User: The target is a GST N-terminal domain-containing protein from Oceanospirillaceae.

Target sequence: MKYALYYYDSCPFCQRVLRVLPNVNVPVEKRNVAQHAHFRNEQYAATHRTTVPCLLIEDGDQQQWMFESADIIRYLQTL

Starting nanobody, numbered sequentially along the chain: EVQLVESGGGLVQAGGSLRLSCAASGFTFSDYIDYWYRQAPGKQRVVVASIKSDGNIYYSNSVKGRFTISRDNAKNTVYLQMNSLKPEDTAVYYCARAEVLRNVIKIHWGQGTQVTVSS

Predicted starting complex, target first:
């Protein structure tokens, strides 16, 4: 299982997720879409959405993209 | 069980054309995204083109103007028309479909079809 969070620093909902990350028992890669356009592009290419926060969950070849900070936090706290 | 079956790959000379097909079955959601990805040797799998169930289309900059994605809803089949092919288009091309449920998008993959463009 690999985890990546798509976010930008000034987004209040992103900050809610970021504050939870220190207590999450698995590594979560941080992908700042404001600083790196290729992260923004890969999110849009896969989801046709630009909204953040967005959590990418990878298990081998399987990908799942999860939106909404509350759902993301709830999921991360189950890990 | 969901299934994606690609066809139409092969060997073609530079400047030529190929048409890829992907037949989907077993999917139940009406909100979905169909994709063509490609993976060149030693590189990551990347989106080439996608078409959402509402008709919204994305193309990567490397294929824009040369490739066309389309869908036949009656046959549940997505196509990639590849024109003006270049050696750098050589890759395994994967069909994929994402089922969209509220806040979650899950991607399912086909087995892939080889496209080789010779100079």
């Amino acid at each position: 299982m690999k985890y990546a969070l798509y976010y930008y620093d000034s987004c209040p909902f992103c900050q809610r997720v970021l504050r939870v990350l220190p207590n999450v028992n698995v590594p979560v890669e941080k992908r700042n879409v404001a600083q790196h356009a290729h992260f923004r592009n890969e999110q849009y290419a896969a989801t046709h959405r630009t909204t953040v926060p967005c959590l990418l969950i990878e298990d081998g070849d399987q990908q799942q993209w999860m939106f909404e900070s509350a759902d993301i936090i709830r999921y991360l706290q189950t890990l | 069980e969901v299934q994606l079956v690609e066809s139409g790959g092969g060997l073609v000379q530079a400047g030529g054309s190929l048409r890829l097909s992907c037949a989907a079955s077993g999917f139940t959601f009406s909100d979905y995204i169909d994709y063509w990805y490609r993976q060149a040797p030693g590189k990551q799998r990347v989106v080439v083109a996608s078409i959402k169930s509402d008709g919204n289309i994305y193309y990567s900059n490397s294929v824009k103007g040369r490739f066309t994605i389309s869908r036949d809803n009656a046959k549940n089949t997505v196509y990639l028309q590849m024109n003006s092919l270049k050696p750098e288009d050589t890759a395994v091309y994967y069909c994929a479909r994402a089922e969209v449920l509220r806040n979650v998008i899950k991607i399912h993959w086909g087995q892939g079809t080889q496209v080789t463009v010779s100079s």

All structures and binding effects discussed here are computed predictions, not measurements.

The first step is L101G in the binder's CDR3, where leucine has no steady target contact. Would the variant lose grip?

Reply: No, its predicted grip tightens greatly, making it the current lead. The G101 backbone hydrogen-bonds to target R49, and binder S50 gains a bond to the backbone of target A45, though binder V104 leaves target M66. Glycine may allow a loop shape that leucine resists.

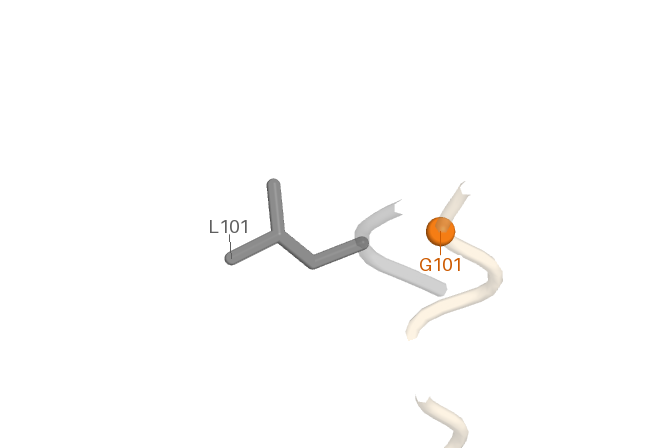
L101G, with the old side chain gray and the new orange; target residues, blue in close-ups, are too distant to appear here. Throughout, dashed lines are the polar contacts of just the one model drawn; a bond that most other predictions lack is treated as absent in the text.

User: I33 in CDR1 rests against target T47 and H48, while S50 in CDR2 bonds to target A45 and H48. Does I33Y/S50F make the binder less effective?

Reply: Yes, it is predicted to be far less effective. Both rings touch target H48, but the serine's bonds vanish, binder Y35 turns from target A46 to H48, and binder V47 leaves target A45. The added bulk probably crowds this patch.

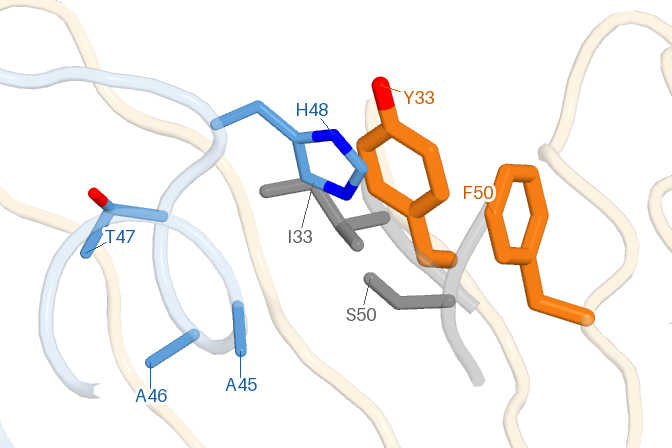
I33Y/S50F beside target A45, A46, T47 and H48.

User: In CDR3, the R102 backbone bonds to target R49, and I105 touches target T47 and pairs backbones with W65. Is R102N/I105L a worse binder than the current lead?

Reply: Yes, it is expected to bind worse. L105 keeps those contacts and adds packing against target W65, but binder N102 and G101 both let go of R49. Losing that anchorage may be the cost, though either replacement could be responsible.

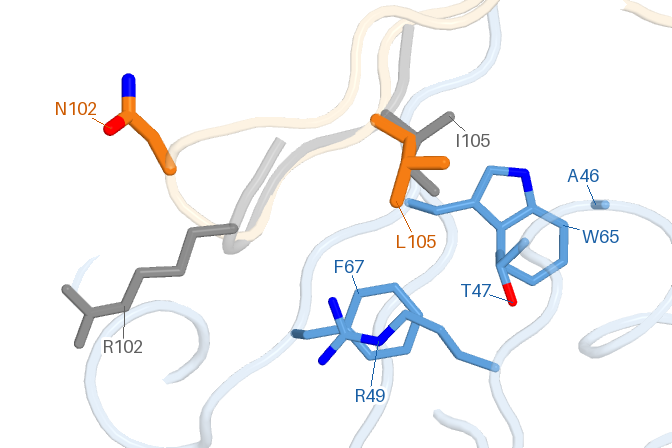
R102N/I105L with target T47, R49, W65 and F67.

User: Y35 in CDR1 lies against target A46 and bonds to its backbone, while binder G101 holds target R49. How does binding shift, if at all, with Y35V/G101A?

Reply: Predicted binding shifts downward. V35 only grazes target A45 and A46, and A101 has no stable contact, although binder I105 and I107 gain packing. Valine lacks tyrosine's reach and hydroxyl, and alanine may restrict the loop.

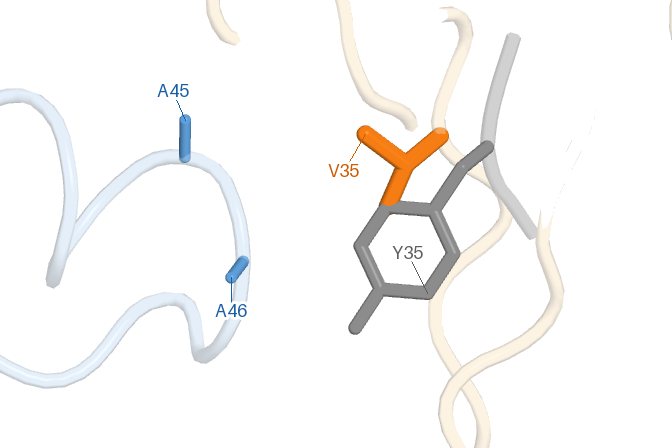
Y35V next to target A45 and A46.

User: N56 in CDR2 hydrogen-bonds to target Y44 and H48, and I107 in CDR3 touches target Q63 and pairs with its backbone. Is N56D/I107L likely to make the binder stickier?

Reply: Yes, it is predicted to be stickier and becomes the current lead. D56 keeps the same partners, perhaps accepting hydrogen bonds more strongly through its charge. L107 now meets target Q62, and binder I105 meets Q64, suggesting that CDR3 slides one residue along the target strand. Either replacement could supply the gain.

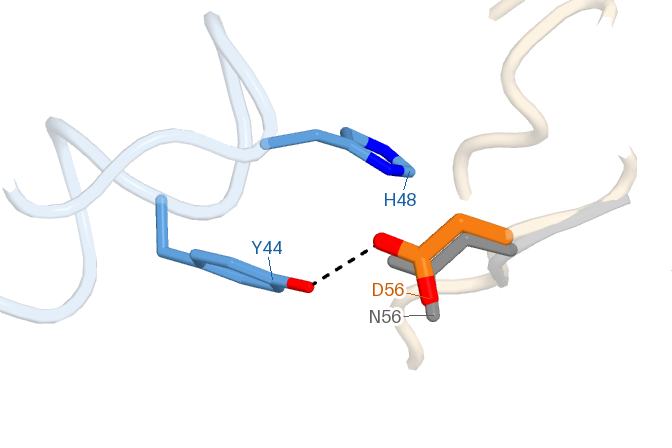
N56D with target Y44 and H48.

User: K106 in CDR3 now lies against target Q63, with hydrogen bonds that include backbone pairing. Would K106I loosen the grip?

Reply: Yes, the modelled grip loosens sharply. I106 merely brushes target Q63 and Q64. Binder R102 loses the salt bridge it makes to target D71 in the current lead, and binder N103 moves from target M66 toward E68 and D71. Lysine's long, polar-tipped side chain may help keep the loop aligned.

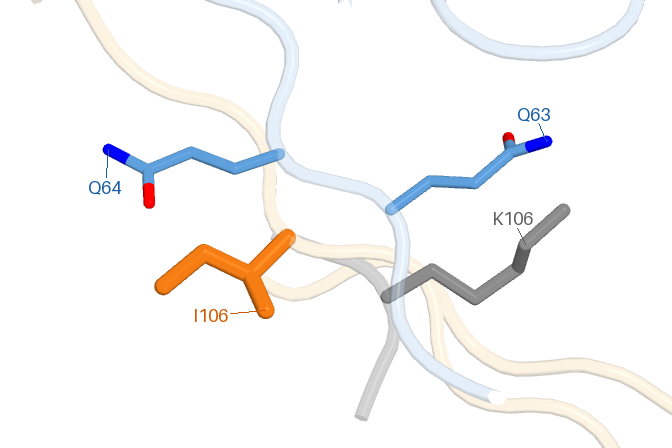
K106I beside target Q63 and Q64.

User: K52 in CDR2 leans on target H48, and binder K106 holds target Q63. Does K52T/K106N render the binder less effective?

Reply: Yes, much less effective in the prediction. T52 still touches H48, but N106 bonds to target Q64 instead of Q63, and the salt bridge to target D71 disappears again. The resemblance to the previous step points to position 106, without clearing K52T.

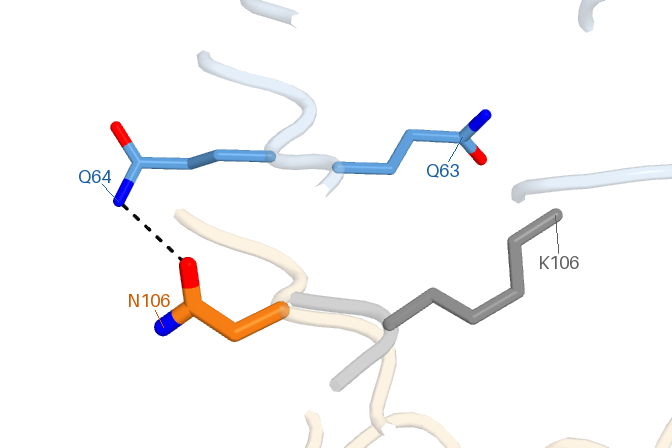
K106N near target Q63 and Q64.

User: N103 in CDR3 touches target M66 and bonds to the F67 backbone. Is N103T/K106I, which also replaces the lysine at target Q63, a worse binder than the current lead?

Reply: Yes, predicted binding is far worse. No reliable bound arrangement emerges, so contacts cannot explain it. K106I is already damaging alone, which leaves the threonine's share unclear.

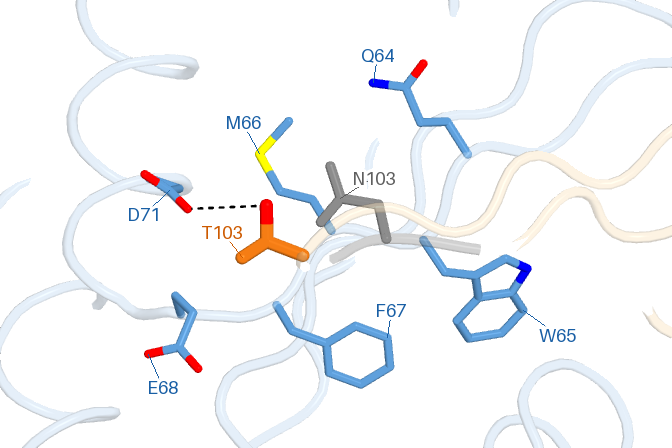
N103T with target Q64 through E68, and D71.

User: In CDR3, V104 sits against target T47 and W65, pairing with the W65 backbone, and I105 touches target Q64. How does binding shift with V104I/I105T?

Reply: Computed binding shifts upward, and this becomes the current lead. Both positions keep their partners, while binder K106 loses its backbone pairing with target Q63, so the contacts offer no clear explanation. Isoleucine may fill the space beside W65 better, and threonine may suit polar Q64 while retaining a branched shape that favors strands.

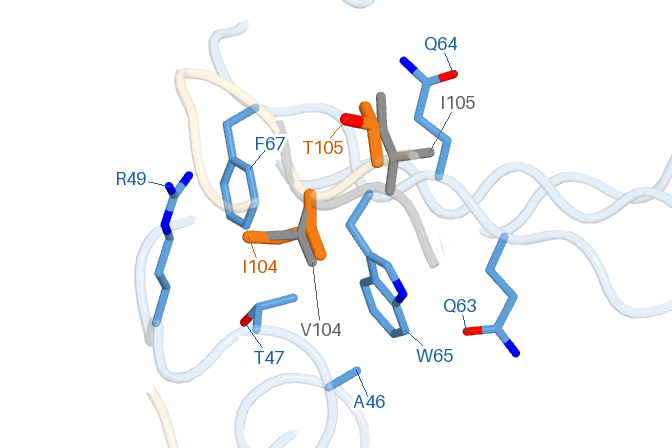
V104I/I105T among target T47, Q63, Q64, W65 and F67.

User: Y58 in CDR2 covers target Y44 and A45, and binder N103 still meets target M66 and F67. Is Y58R/N103T likely to be stickier?

Reply: No, it is predicted to be far less sticky, and it cannot be placed on the target with confidence. Losing aromatic packing could matter, as could losing asparagine's hydrogen bond, but this step does not separate them.

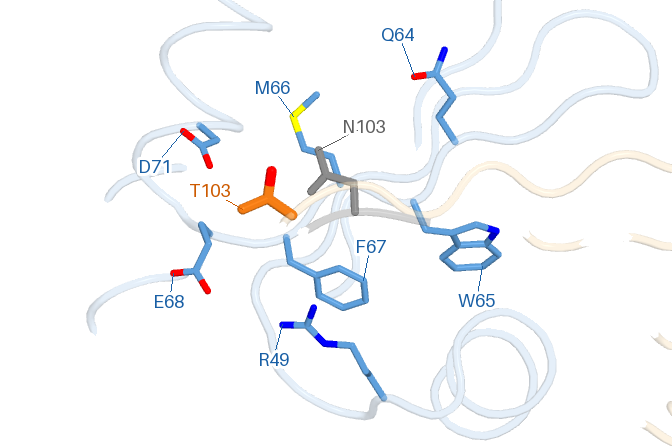
N103T near target R49, M66, F67 and D71.

User: Binder Y35 bonds to the backbone of target A46, and binder G101 to target R49. Would Y35R/G101E lose grip?

Reply: Yes, its expected grip loosens greatly. R35 bonds to the backbones of target A45 and A46, but E101 finds no lasting partner and the binder shifts position. Binder N103 gains contacts, while S50 loses its bond to target A45, and D56 its bonds to Y44 and H48. The new contacts apparently cannot make up for the disrupted CDR2 network.

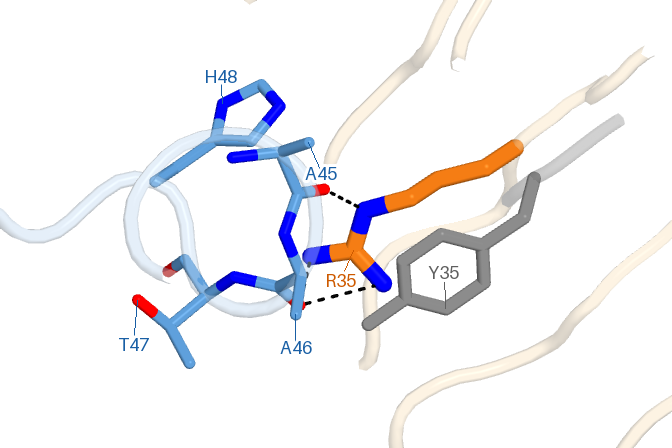
Y35R beside target A45, A46, T47 and H48.

User: Binder G101 holds target R49, and L107 now rests on target Q63. Does restoring the starting residues with G101L/L107I make the binder less effective?

Reply: Yes, it is computed to be far less effective. L101 keeps the R49 bond and I107 touches target Q62 and Q63, but binder T105 comes off Q64. These small changes hardly explain the drop. Together with the first step, they suggest that glycine offers something beyond that bond, perhaps backbone freedom.

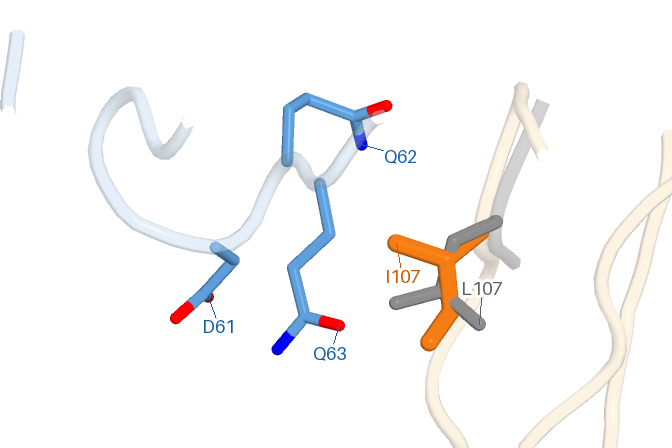
L107I with target D61, Q62 and Q63.

User: Binder I33 contacts target T47 and H48, and binder N103 contacts target M66 and F67. Is I33V/N103Y a worse binder than the current lead?

Reply: Yes, it is predicted to bind far worse. V33 only skims target A46 and H48. Y103 touches target M66 and bonds to D71, but binder G101 and R102 lose their backbone bonds to target R49. Valine may underfill its site while tyrosine displaces the loop.

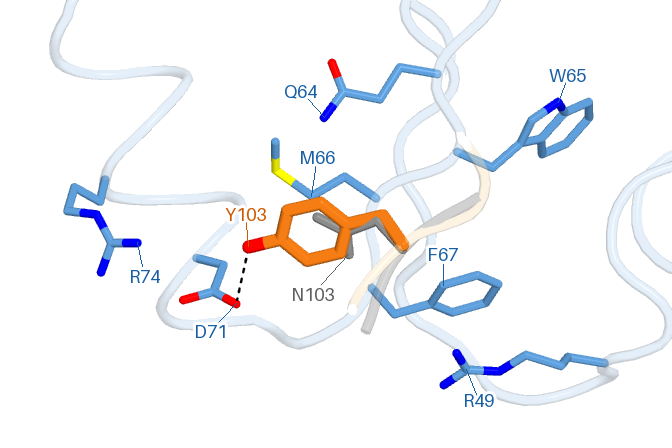
N103Y among target R49, M66, F67, D71 and R74.

User: Binder S50 bonds to target A45 and H48, while binder R102 bonds to target R49 and forms a salt bridge with D71. How does binding shift with S50R/R102K?

Reply: Predicted binding shifts steeply downward, with no trustworthy pose to inspect. Arginine is plausibly too large for the serine's site, and lysine keeps the charge at 102 without arginine's hydrogen-bonding geometry.

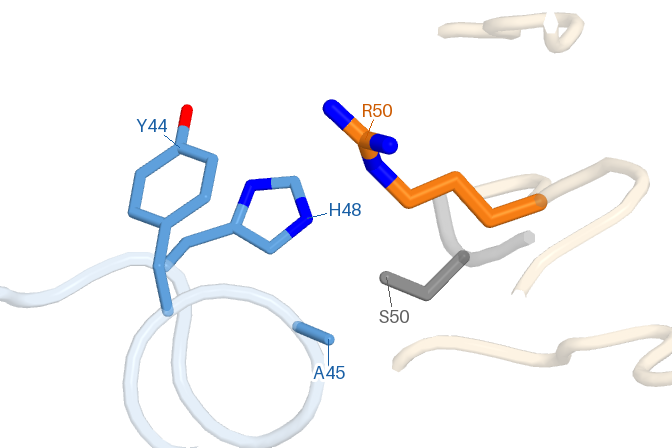
S50R next to target Y44, A45 and H48.

User: Binder I33 touches target T47 and H48, and binder S50 bonds to A45 and H48. Is I33P/S50A likely to be stickier?

Reply: No, it is expected to be much less sticky. Its placement is too uncertain to read contacts from, but alanine removes a bonding hydroxyl and proline may distort the CDR1 backbone.

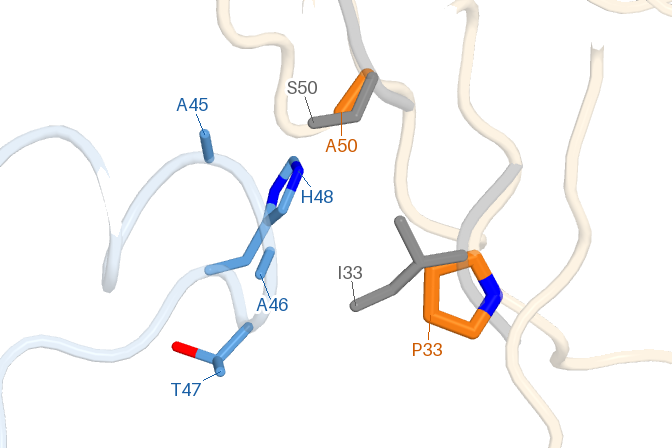
I33P/S50A laid onto the earlier design's pose, with target A45, A46, T47 and H48.

User: T105 in CDR3 lies against target Q64. Would T105S loosen the grip?

Reply: Yes, the predicted grip loosens greatly. S105 no longer packs against Q64 and makes only glancing contact with target Q63. Serine keeps the hydroxyl, so threonine's methyl group probably matters, through packing or by favoring an extended backbone.

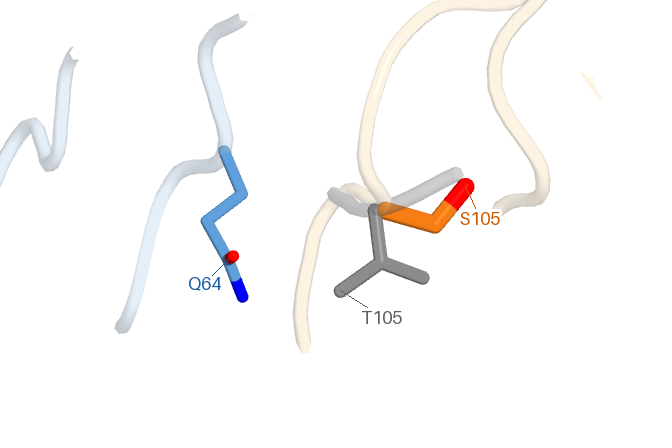
T105S beside target Q64.

User: Which design comes out best overall?

Reply: The one carrying N56D/L101G/V104I/I105T/I107L. It is predicted to bind far better than the starting nanobody, with a confidently modelled interface.

Its sequence: EVQLVESGGGLVQAGGSLRLSCAASGFTFSDYIDYWYRQAPGKQRVVVASIKSDGDIYYSNSVKGRFTISRDNAKNTVYLQMNSLKPEDTAVYYCARAEVGRNITKLHWGQGTQVTVSS

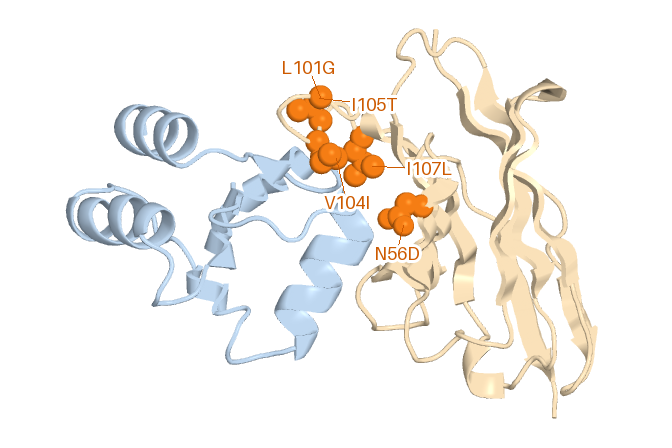
The whole final complex, with the target pale blue, the binder pale orange and side chains that differ from the start as orange spheres.

User: What does this target want from a binder?

Reply: The predictions favor a close fit at two patches. Around target Y44 to H48, they favor hydrophobic packing from binder I33, V47 and Y58, a tyrosine at 35 that reaches the A46 backbone, a small hydroxyl side chain at 50 and a hydrogen-bond acceptor such as aspartate at 56.

Along target D61 to F67, with R49 and D71 nearby, they favor a CDR3 that lies against the target strand. That means glycine at 101, arginine at 102 for target D71, asparagine at 103 for the F67 backbone, a branched hydrophobic residue at 104 against W65, threonine over serine at 105, and leucine at 107, with framework W109 holding target D61. Lysine is favored at 106, although it has no steady contact in the final model.

The clearest things to avoid, each isolated by a single replacement, are leucine at 101, serine at 105 and isoleucine at 106. Bulky residues at 50 and replacements at 33, 35, 102 or 103 also fare poorly in the predictions, but only as parts of pairs, so their individual costs remain uncertain.